The target was a GIY-YIG domain-containing protein, or possibly one domain of it, from unclassified Candidatus Saccharibacteria. Its site comprised a helical face and the neighboring strands and loops. The binder was a nanobody, numbered sequentially along its chain. All structures and binding outcomes here were computed, not measured.

Target sequence: MSLKAYFTSDQFYDMDGPHTSVEPLLKKSGVYLITTRHQDNTHKVIDVGESHNVHERVSSHDRSQEWQKHIADTLYVSTLYCNEQTRMIIEQQLRMFHKPPVGVR

Starting nanobody: QVQLVESGGGLVQAGGSLRLSCAASGSIDNYIAIGWYRQAPGKQRELVAAILMDVPTTYADSVKGRFTLSRDNAKNTVYLQMNSLKPEDTAVYYCNVELERDYWGQGTQVTVSS

Folding the sequences together gives this model.
């Protein structure tokens, strides 16, 4: 199962997910996308992040409270595992395109 | 198993051009990233150009319009064409391919004299 994470009008990364729990997530380096699904079946991006350990980062409740403020149906997480240099590039591209309401810095 | 062999570095005057080559042994078809990084003395290694998962090439702002990343799939080789070189481009340039792990070349020195 994959989710297309666009970073321009017609370019995207295929991400693993969307998942409704953290159990499928790996303790690996990568990018994660927090989304919620609206009535038109489209996913809206709540947050984009990167970590050396995606499972640990997404499981942390420090950010889940902010994510919950933006739920339509429920929270989904999608992931793309890659090294440090690549995760920083992809996270920047996705964040610039989606301008998510959480994690603005 | 992949080995990367770099060539094409050297000394060039400002305004000149160089073409770096990176020949890969073994398949890189399932790459996550292919690209070039550089490290100047006393500085951290920085991205120069990369292709991520078949999306169009990402370039560092400092090299946009002057450098071009390309591939020759038949030769299993990645190139960095560097035009309008500046002294600030002086660095060791590294080829990188990300597959199941990172593969790096040994680096090639580029020196741009004023």
């Amino acid at each position: 199962m994959s989710l297309k994470a666009y970073f321009t009008s017609d370019q995207f990364y295929d991400m693993d997910g969307p998942h409704t729990s953290v159990e499928p997530l790996l303790k690996k380096s990568g990018v994660y996308l927090i989304t919620t699904r609206h009535q038109d079946n489209t996913h809206k991006v709540i947050d984009v992040g990167e970590s050396h350990n995606v499972h640990e980062r997404v499981s942390s409740h420090d950010r889940s409270q902010e994510w919950q403020k933006h739920i339509a149906d429920t929270l989904y997480v999608s992931t793309l595992y890659c090294n440090e240099q690549t995760r920083m590039i992809i996270e920047q591209q996705l964040r610039m395109f989606h301008k998510p309401p959480v994690g603005v810095r | 198993q992949v080995q990367l062999v770099e060539s094409g570095g050297g000394l060039v005057q400002a305004g000149g051009s160089l073409r770096l080559s990176c020949a890969a042994s073994g398949s890189i078809d399932n790459y996550i990233a292919i690209g070039w990084y550089r490290q100047a003395p006393g500085k951290q290694r920085e991205l120069v150009a990369a292709i991520l998962m078949d999306v169009p090439t990402t370039y560092a702002d400092s090299v946009k319009g002057r450098f071009t990343l390309s591939r020759d799939n038949a030769k299993n080789t990645v190139y960095l064409q560097m035009n309008s070189l500046k002294p600030e481009d002086t660095a060791v340039y590294y080829c990188n391919v990300e597959l199941e792990r990172d593969y790096w070349g040994q680096g090639t020195q580029v020196t741009v004299s004023s």

The first candidate combined A33Y in CDR1, L52E in CDR2 and E98A in CDR3. The starting design had no reliable pose, so the old residues had no assignable partners. Predicted engagement of the target waned. The variant also lacked a dependable pose, leaving the loss unexplained.

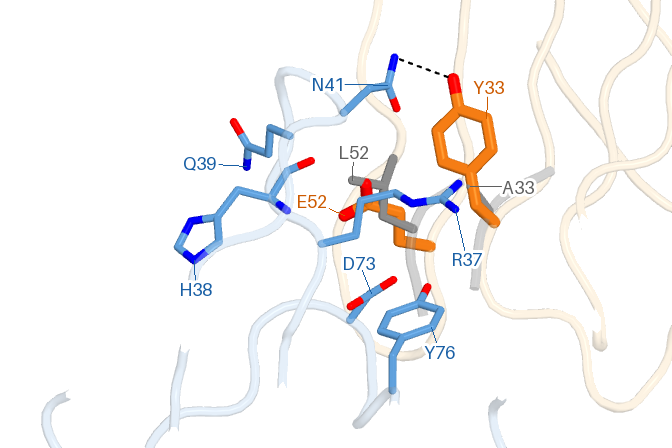
L52E and A33Y near target Arg37, His38 and Tyr76, with the old binder laid onto the new pose (old side chains gray, new ones orange, target residues blue). Here and below, any dashes link polar atoms that lie close in one sampled model; the discussion ignores those that don't recur across predictions.

Another candidate from the same start carried L52F, V55K and E98Y, again at positions with no known partners. With these replacements, predicted binding weakened. The placement remained uncertain, and the starting design stayed the current lead.

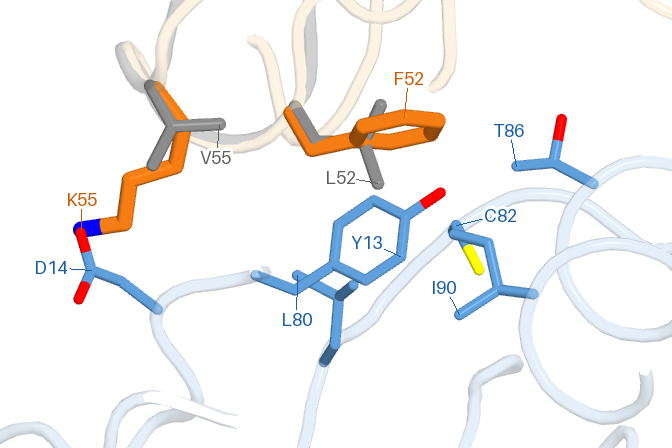
L52F and V55K near target Tyr13, Leu80 and Ile90, with the old binder laid onto the new pose.

Next, L52I alone changed the still unplaced Leu52. Provided this replacement was present, the binder's modelled hold tightened greatly, and it became the current lead. Ile52 lay against target Tyr13, Thr86, Ile89 and Ile90. Its branching close to the backbone may have helped settle CDR2 on this largely hydrophobic patch.

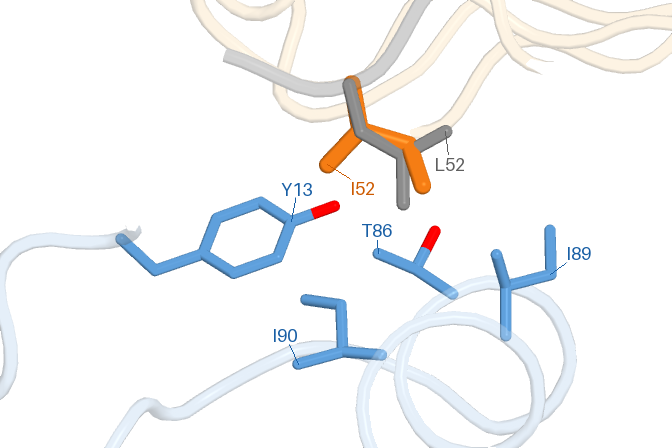
L52I with target Tyr13, Thr86, Ile89 and Ile90.

M53F replaced the adjacent CDR2 methionine, which had touched target Leu80. Bearing it, the binder was predicted to bind more strongly, and it was carried forward. Phe53 kept Leu80 and reached target Tyr13 and Ile90, although binder Ala33 left Thr86. A flat, rigid ring probably filled the space between strands and helix better than a flexible chain.

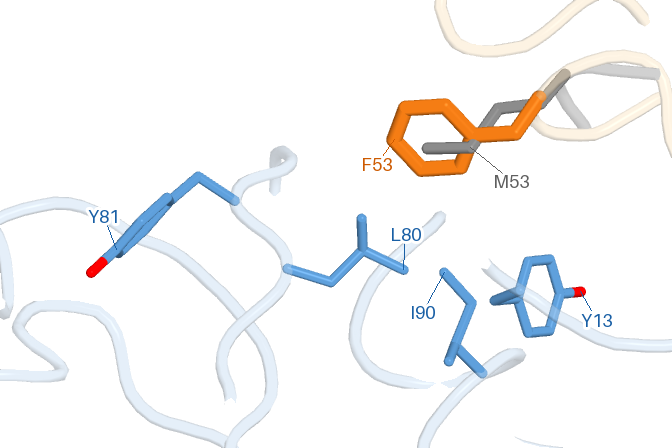
M53F with target Tyr13, Leu80, Tyr81 and Ile90.

I52M, P56L and T58D came together in CDR2. Ile52 had rested on its hydrophobic patch, Pro56 had touched target Gln11, and Thr58 had hydrogen-bonded to target Gln93. Computed engagement fell, and the candidate was dropped. Met52 retained only Thr86 and Ile89, Leu56 met Phe7 and Tyr13, and Asp58 lay on Ile89 without the hydrogen bond. A charge against a nonpolar side chain may have been costly, but the effects could not be separated.

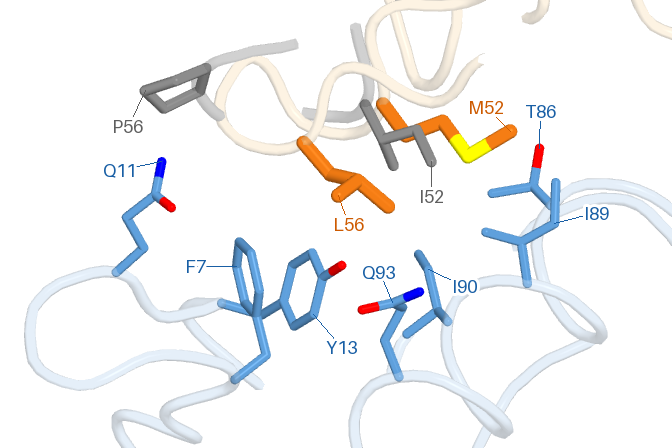
I52M and P56L with target Phe7, Tyr13, Thr86, Ile89 and Ile90.

T58F alone changed the threonine that bonded to target Gln93. With it, predicted binding weakened, so the current lead stood. Phe58 settled on target Ile89, and binder Ile32 gained Cys82 while binder Trp104 lost Gln85. In this setting, the added packing apparently did not repay the lost hydrogen bond.

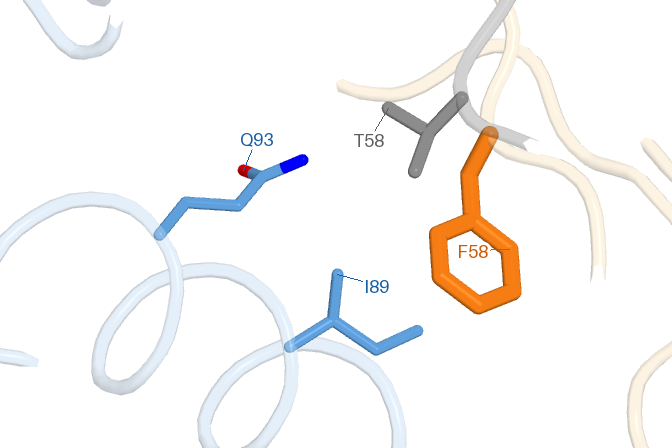
T58F with target Ile89 and Gln93.

The next candidate joined F53I, V55Y and P56N. Phe53 had contacted target Tyr13, Leu80 and Ile90, Val55 had covered Phe7 and Tyr13, and Pro56 had touched Gln11. The modelled hold loosened sharply, and none was kept. Ile53 reached only Tyr13, and binder Thr58 lost its bond to Gln93. Tyr55 formed hydrogen bonds with target Gln11 and Phe12, as did Asn56 with Tyr13 and Gln93. These polar gains plausibly failed to offset the lost packing, though no replacement was isolated here.

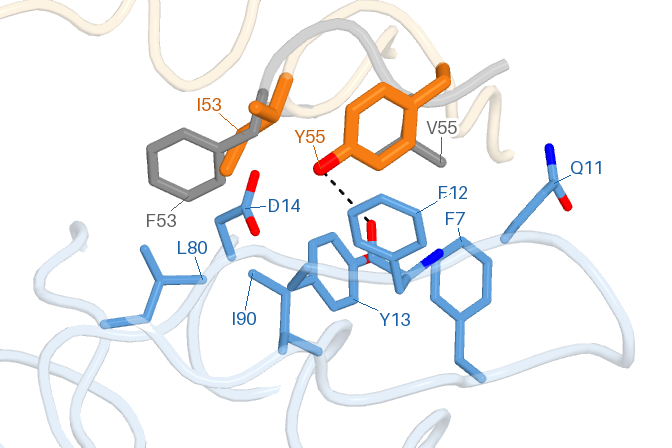
V55Y and F53I with target Phe7, Phe12, Tyr13, Leu80 and Ile90.

I32K altered a CDR1 residue that had only grazed target Tyr81, Cys82 and Thr86. The binder was predicted to bind with about the same strength, and the current lead was retained. Lys32 hydrogen-bonded to the Tyr81 backbone and leaned on Cys82. The cost of ordering and desolvating a lysine may have cancelled that gain.

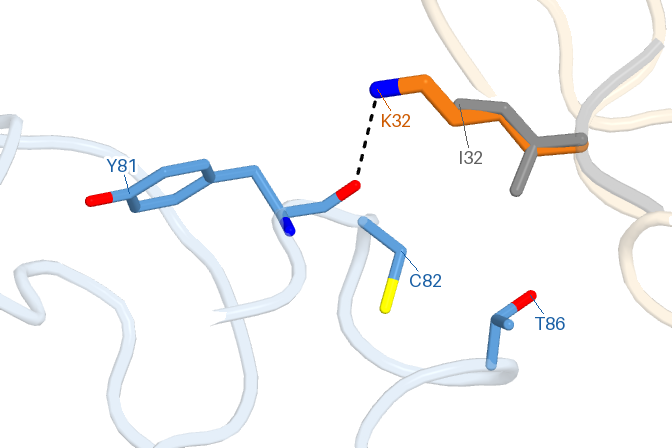
I32K with target Tyr81, Cys82 and Thr86.

P56S replaced the proline beside target Gln11. Predicted engagement intensified, making this the current lead. Ser56 touched target Phe7 and hydrogen-bonded to Tyr13 and Gln93, while the backbone of binder Val55 bonded to Gln11. Binder Thr58 traded Gln93 for packing on Ile89, and Ile52 left Thr86. A small hydroxyl and a freer backbone probably let the loop fit the polar rim of the patch.

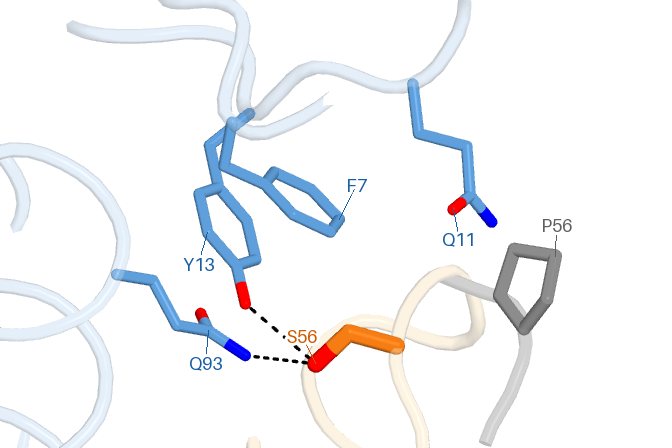
P56S with target Phe7, Gln11, Tyr13 and Gln93.

I32K, I52L and T58F were then combined. Ile32 had been at the fringe of the interface, Ile52 had contacted target Tyr13, Ile89 and Ile90, and Thr58 had touched Ile89. With this set, computed binding improved, and all were carried forward. Lys32 again bonded to the Tyr81 backbone, Leu52 and Phe58 both lay on Ile89, and binder Phe53 gained Cys82. No single replacement could be credited. With Ser56 already serving Gln93, Phe58 no longer cost a hydrogen bond, which may explain why it was now tolerated. The return of leucine also showed that position 52 did not require isoleucine in this setting.

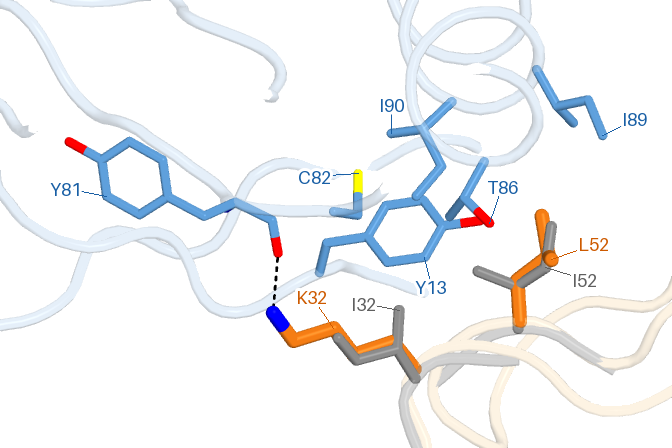
I52L and I32K with target Tyr81, Cys82, Ile89 and Ile90.

F58M exchanged the ring resting on target Ile89. The modelled hold stayed about level, and Phe58 was kept. Met58 also covered Ile89, while binder Leu47 took over the contact with target Gln85 from binder Tyr37. Nonpolar bulk seemed to serve here whether aromatic or not.

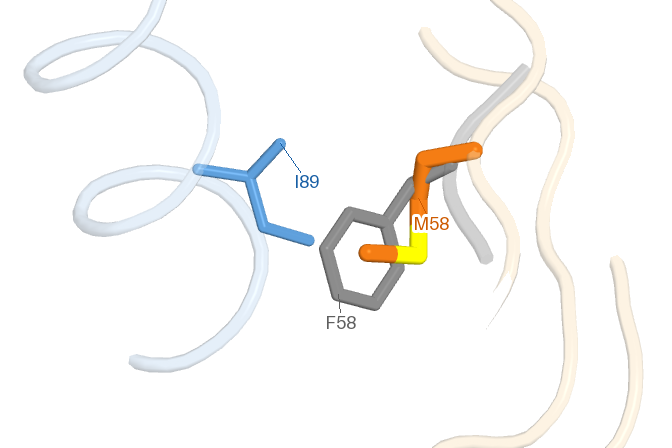
F58M with target Ile89.

F53W enlarged the residue nestled among target Tyr13, Leu80, Cys82 and Ile90. Bearing it, the binder was predicted to bind far less strongly, and it was set aside. No reliable pose remained, so crowding by the larger indole was only a plausible explanation.

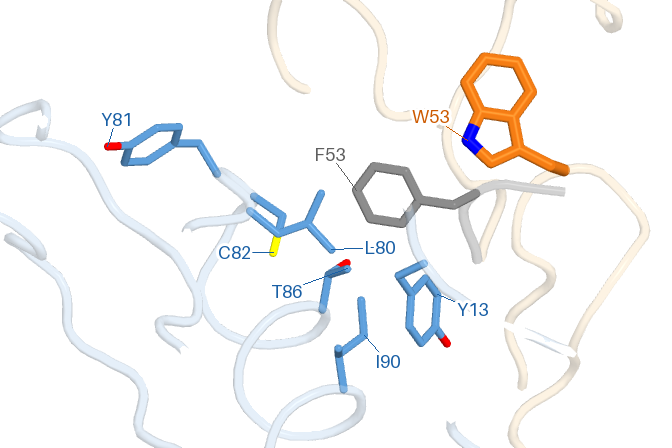
F53W laid onto the earlier design's pose, with target Tyr13, Leu80, Cys82 and Ile90.

F53I, now alone, changed the same ring in the same hollow. Predicted engagement dropped steeply, and Phe53 stayed. The variant could not be placed with confidence. Hydrophobicity alone appeared insufficient, perhaps because short, branched isoleucine lacked the reach of phenylalanine or methionine.

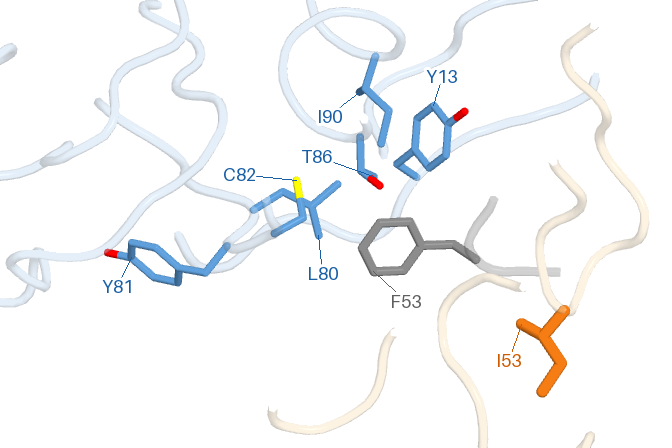
F53I laid onto the earlier design's pose, with target Tyr13, Leu80, Cys82 and Ile90.

F53I was also tried with S56T and F58G. Besides the ring in the hollow, this changed the serine bonded to target Tyr13 and Gln93 and the ring on Ile89. With these replacements, modelled binding weakened greatly, and the candidate was discarded. Its pose was unresolved. Since F53I alone had caused a large loss, little could be learned about the other two.

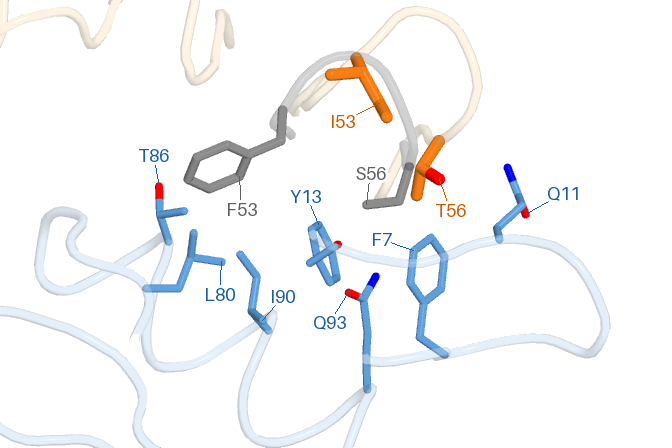
F53I and S56T laid onto the earlier design's pose, with target Phe7, Tyr13, Leu80 and Gln93.

K32L replaced the lysine that bonded to the target's Tyr81 backbone and touched Cys82. The predicted hold loosened, and Lys32 was retained. Leu32 kept Cys82 but could not donate a side-chain hydrogen bond, and binder Ser56 lost its bond to Gln93. Lysine's polar tip thus seemed useful in this lead, although it had brought no clear gain over isoleucine earlier.

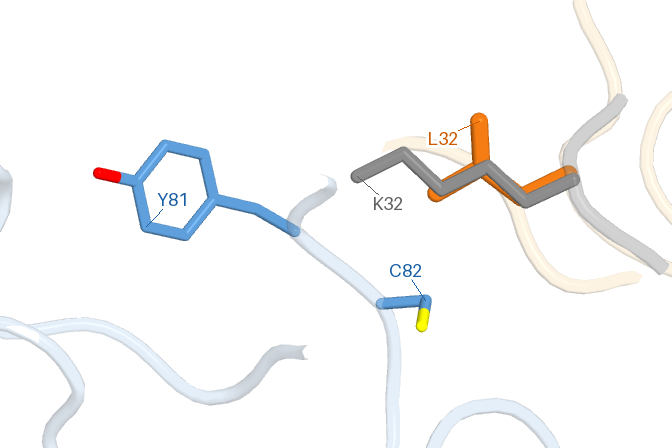
K32L with target Tyr81 and Cys82.

F53G removed the side chain lying against target Tyr13, Leu80, Cys82 and Ile90. Bearing this replacement, the binder was computed to bind much less strongly, and the current lead stood. Gly53 made no lasting contact with the target, presumably leaving the hollow empty and the loop more mobile.

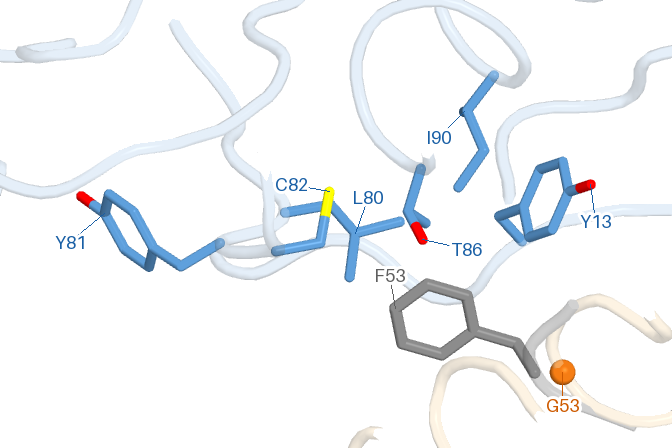
F53G with target Tyr13, Leu80, Cys82 and Ile90.

The best design overall carried I32K, M53F, P56S and T58F, with position 52 back at leucine. It had a confidently modelled interface and was predicted to bind far better than the start.

Final nanobody: QVQLVESGGGLVQAGGSLRLSCAASGSIDNYKAIGWYRQAPGKQRELVAAILFDVSTFYADSVKGRFTLSRDNAKNTVYLQMNSLKPEDTAVYYCNVELERDYWGQGTQVTVSS

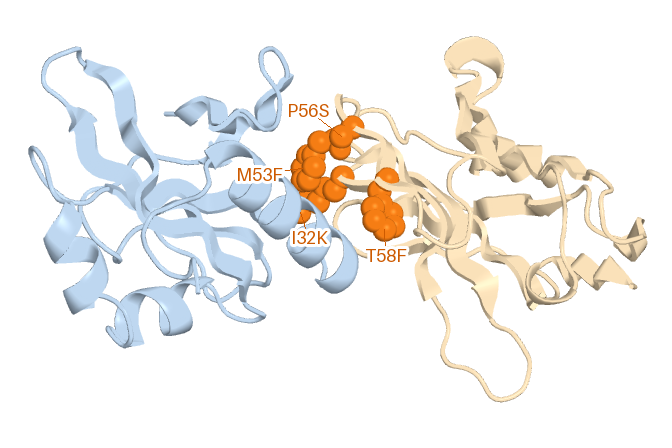
The final complex, with the target pale blue, the binder pale orange and side chains that differ from the start as orange spheres.

The predictions favored an interface centered on CDR2, with phenylalanine at binder position 53 filling the hollow formed by target Tyr13, Leu80, Cys82 and Ile90. Around it they favored nonpolar cover for target Ile89, from leucine at 52 and phenylalanine or methionine at 58. At the rim, they favored serine at 56 bonding to target Tyr13 and Gln93, and lysine at 32 reaching the Tyr81 backbone. Binder Val55 lay on target Phe7 and Tyr13, Tyr37 touched Gln85, Glu98 bonded to Asn83 and Thr86, and Asp102 bonded to Asn83, but none of these was varied alone. The predictions disfavored tryptophan, isoleucine or glycine at 53, leucine at 32, and changes that left target Gln93 without a hydrogen-bond partner.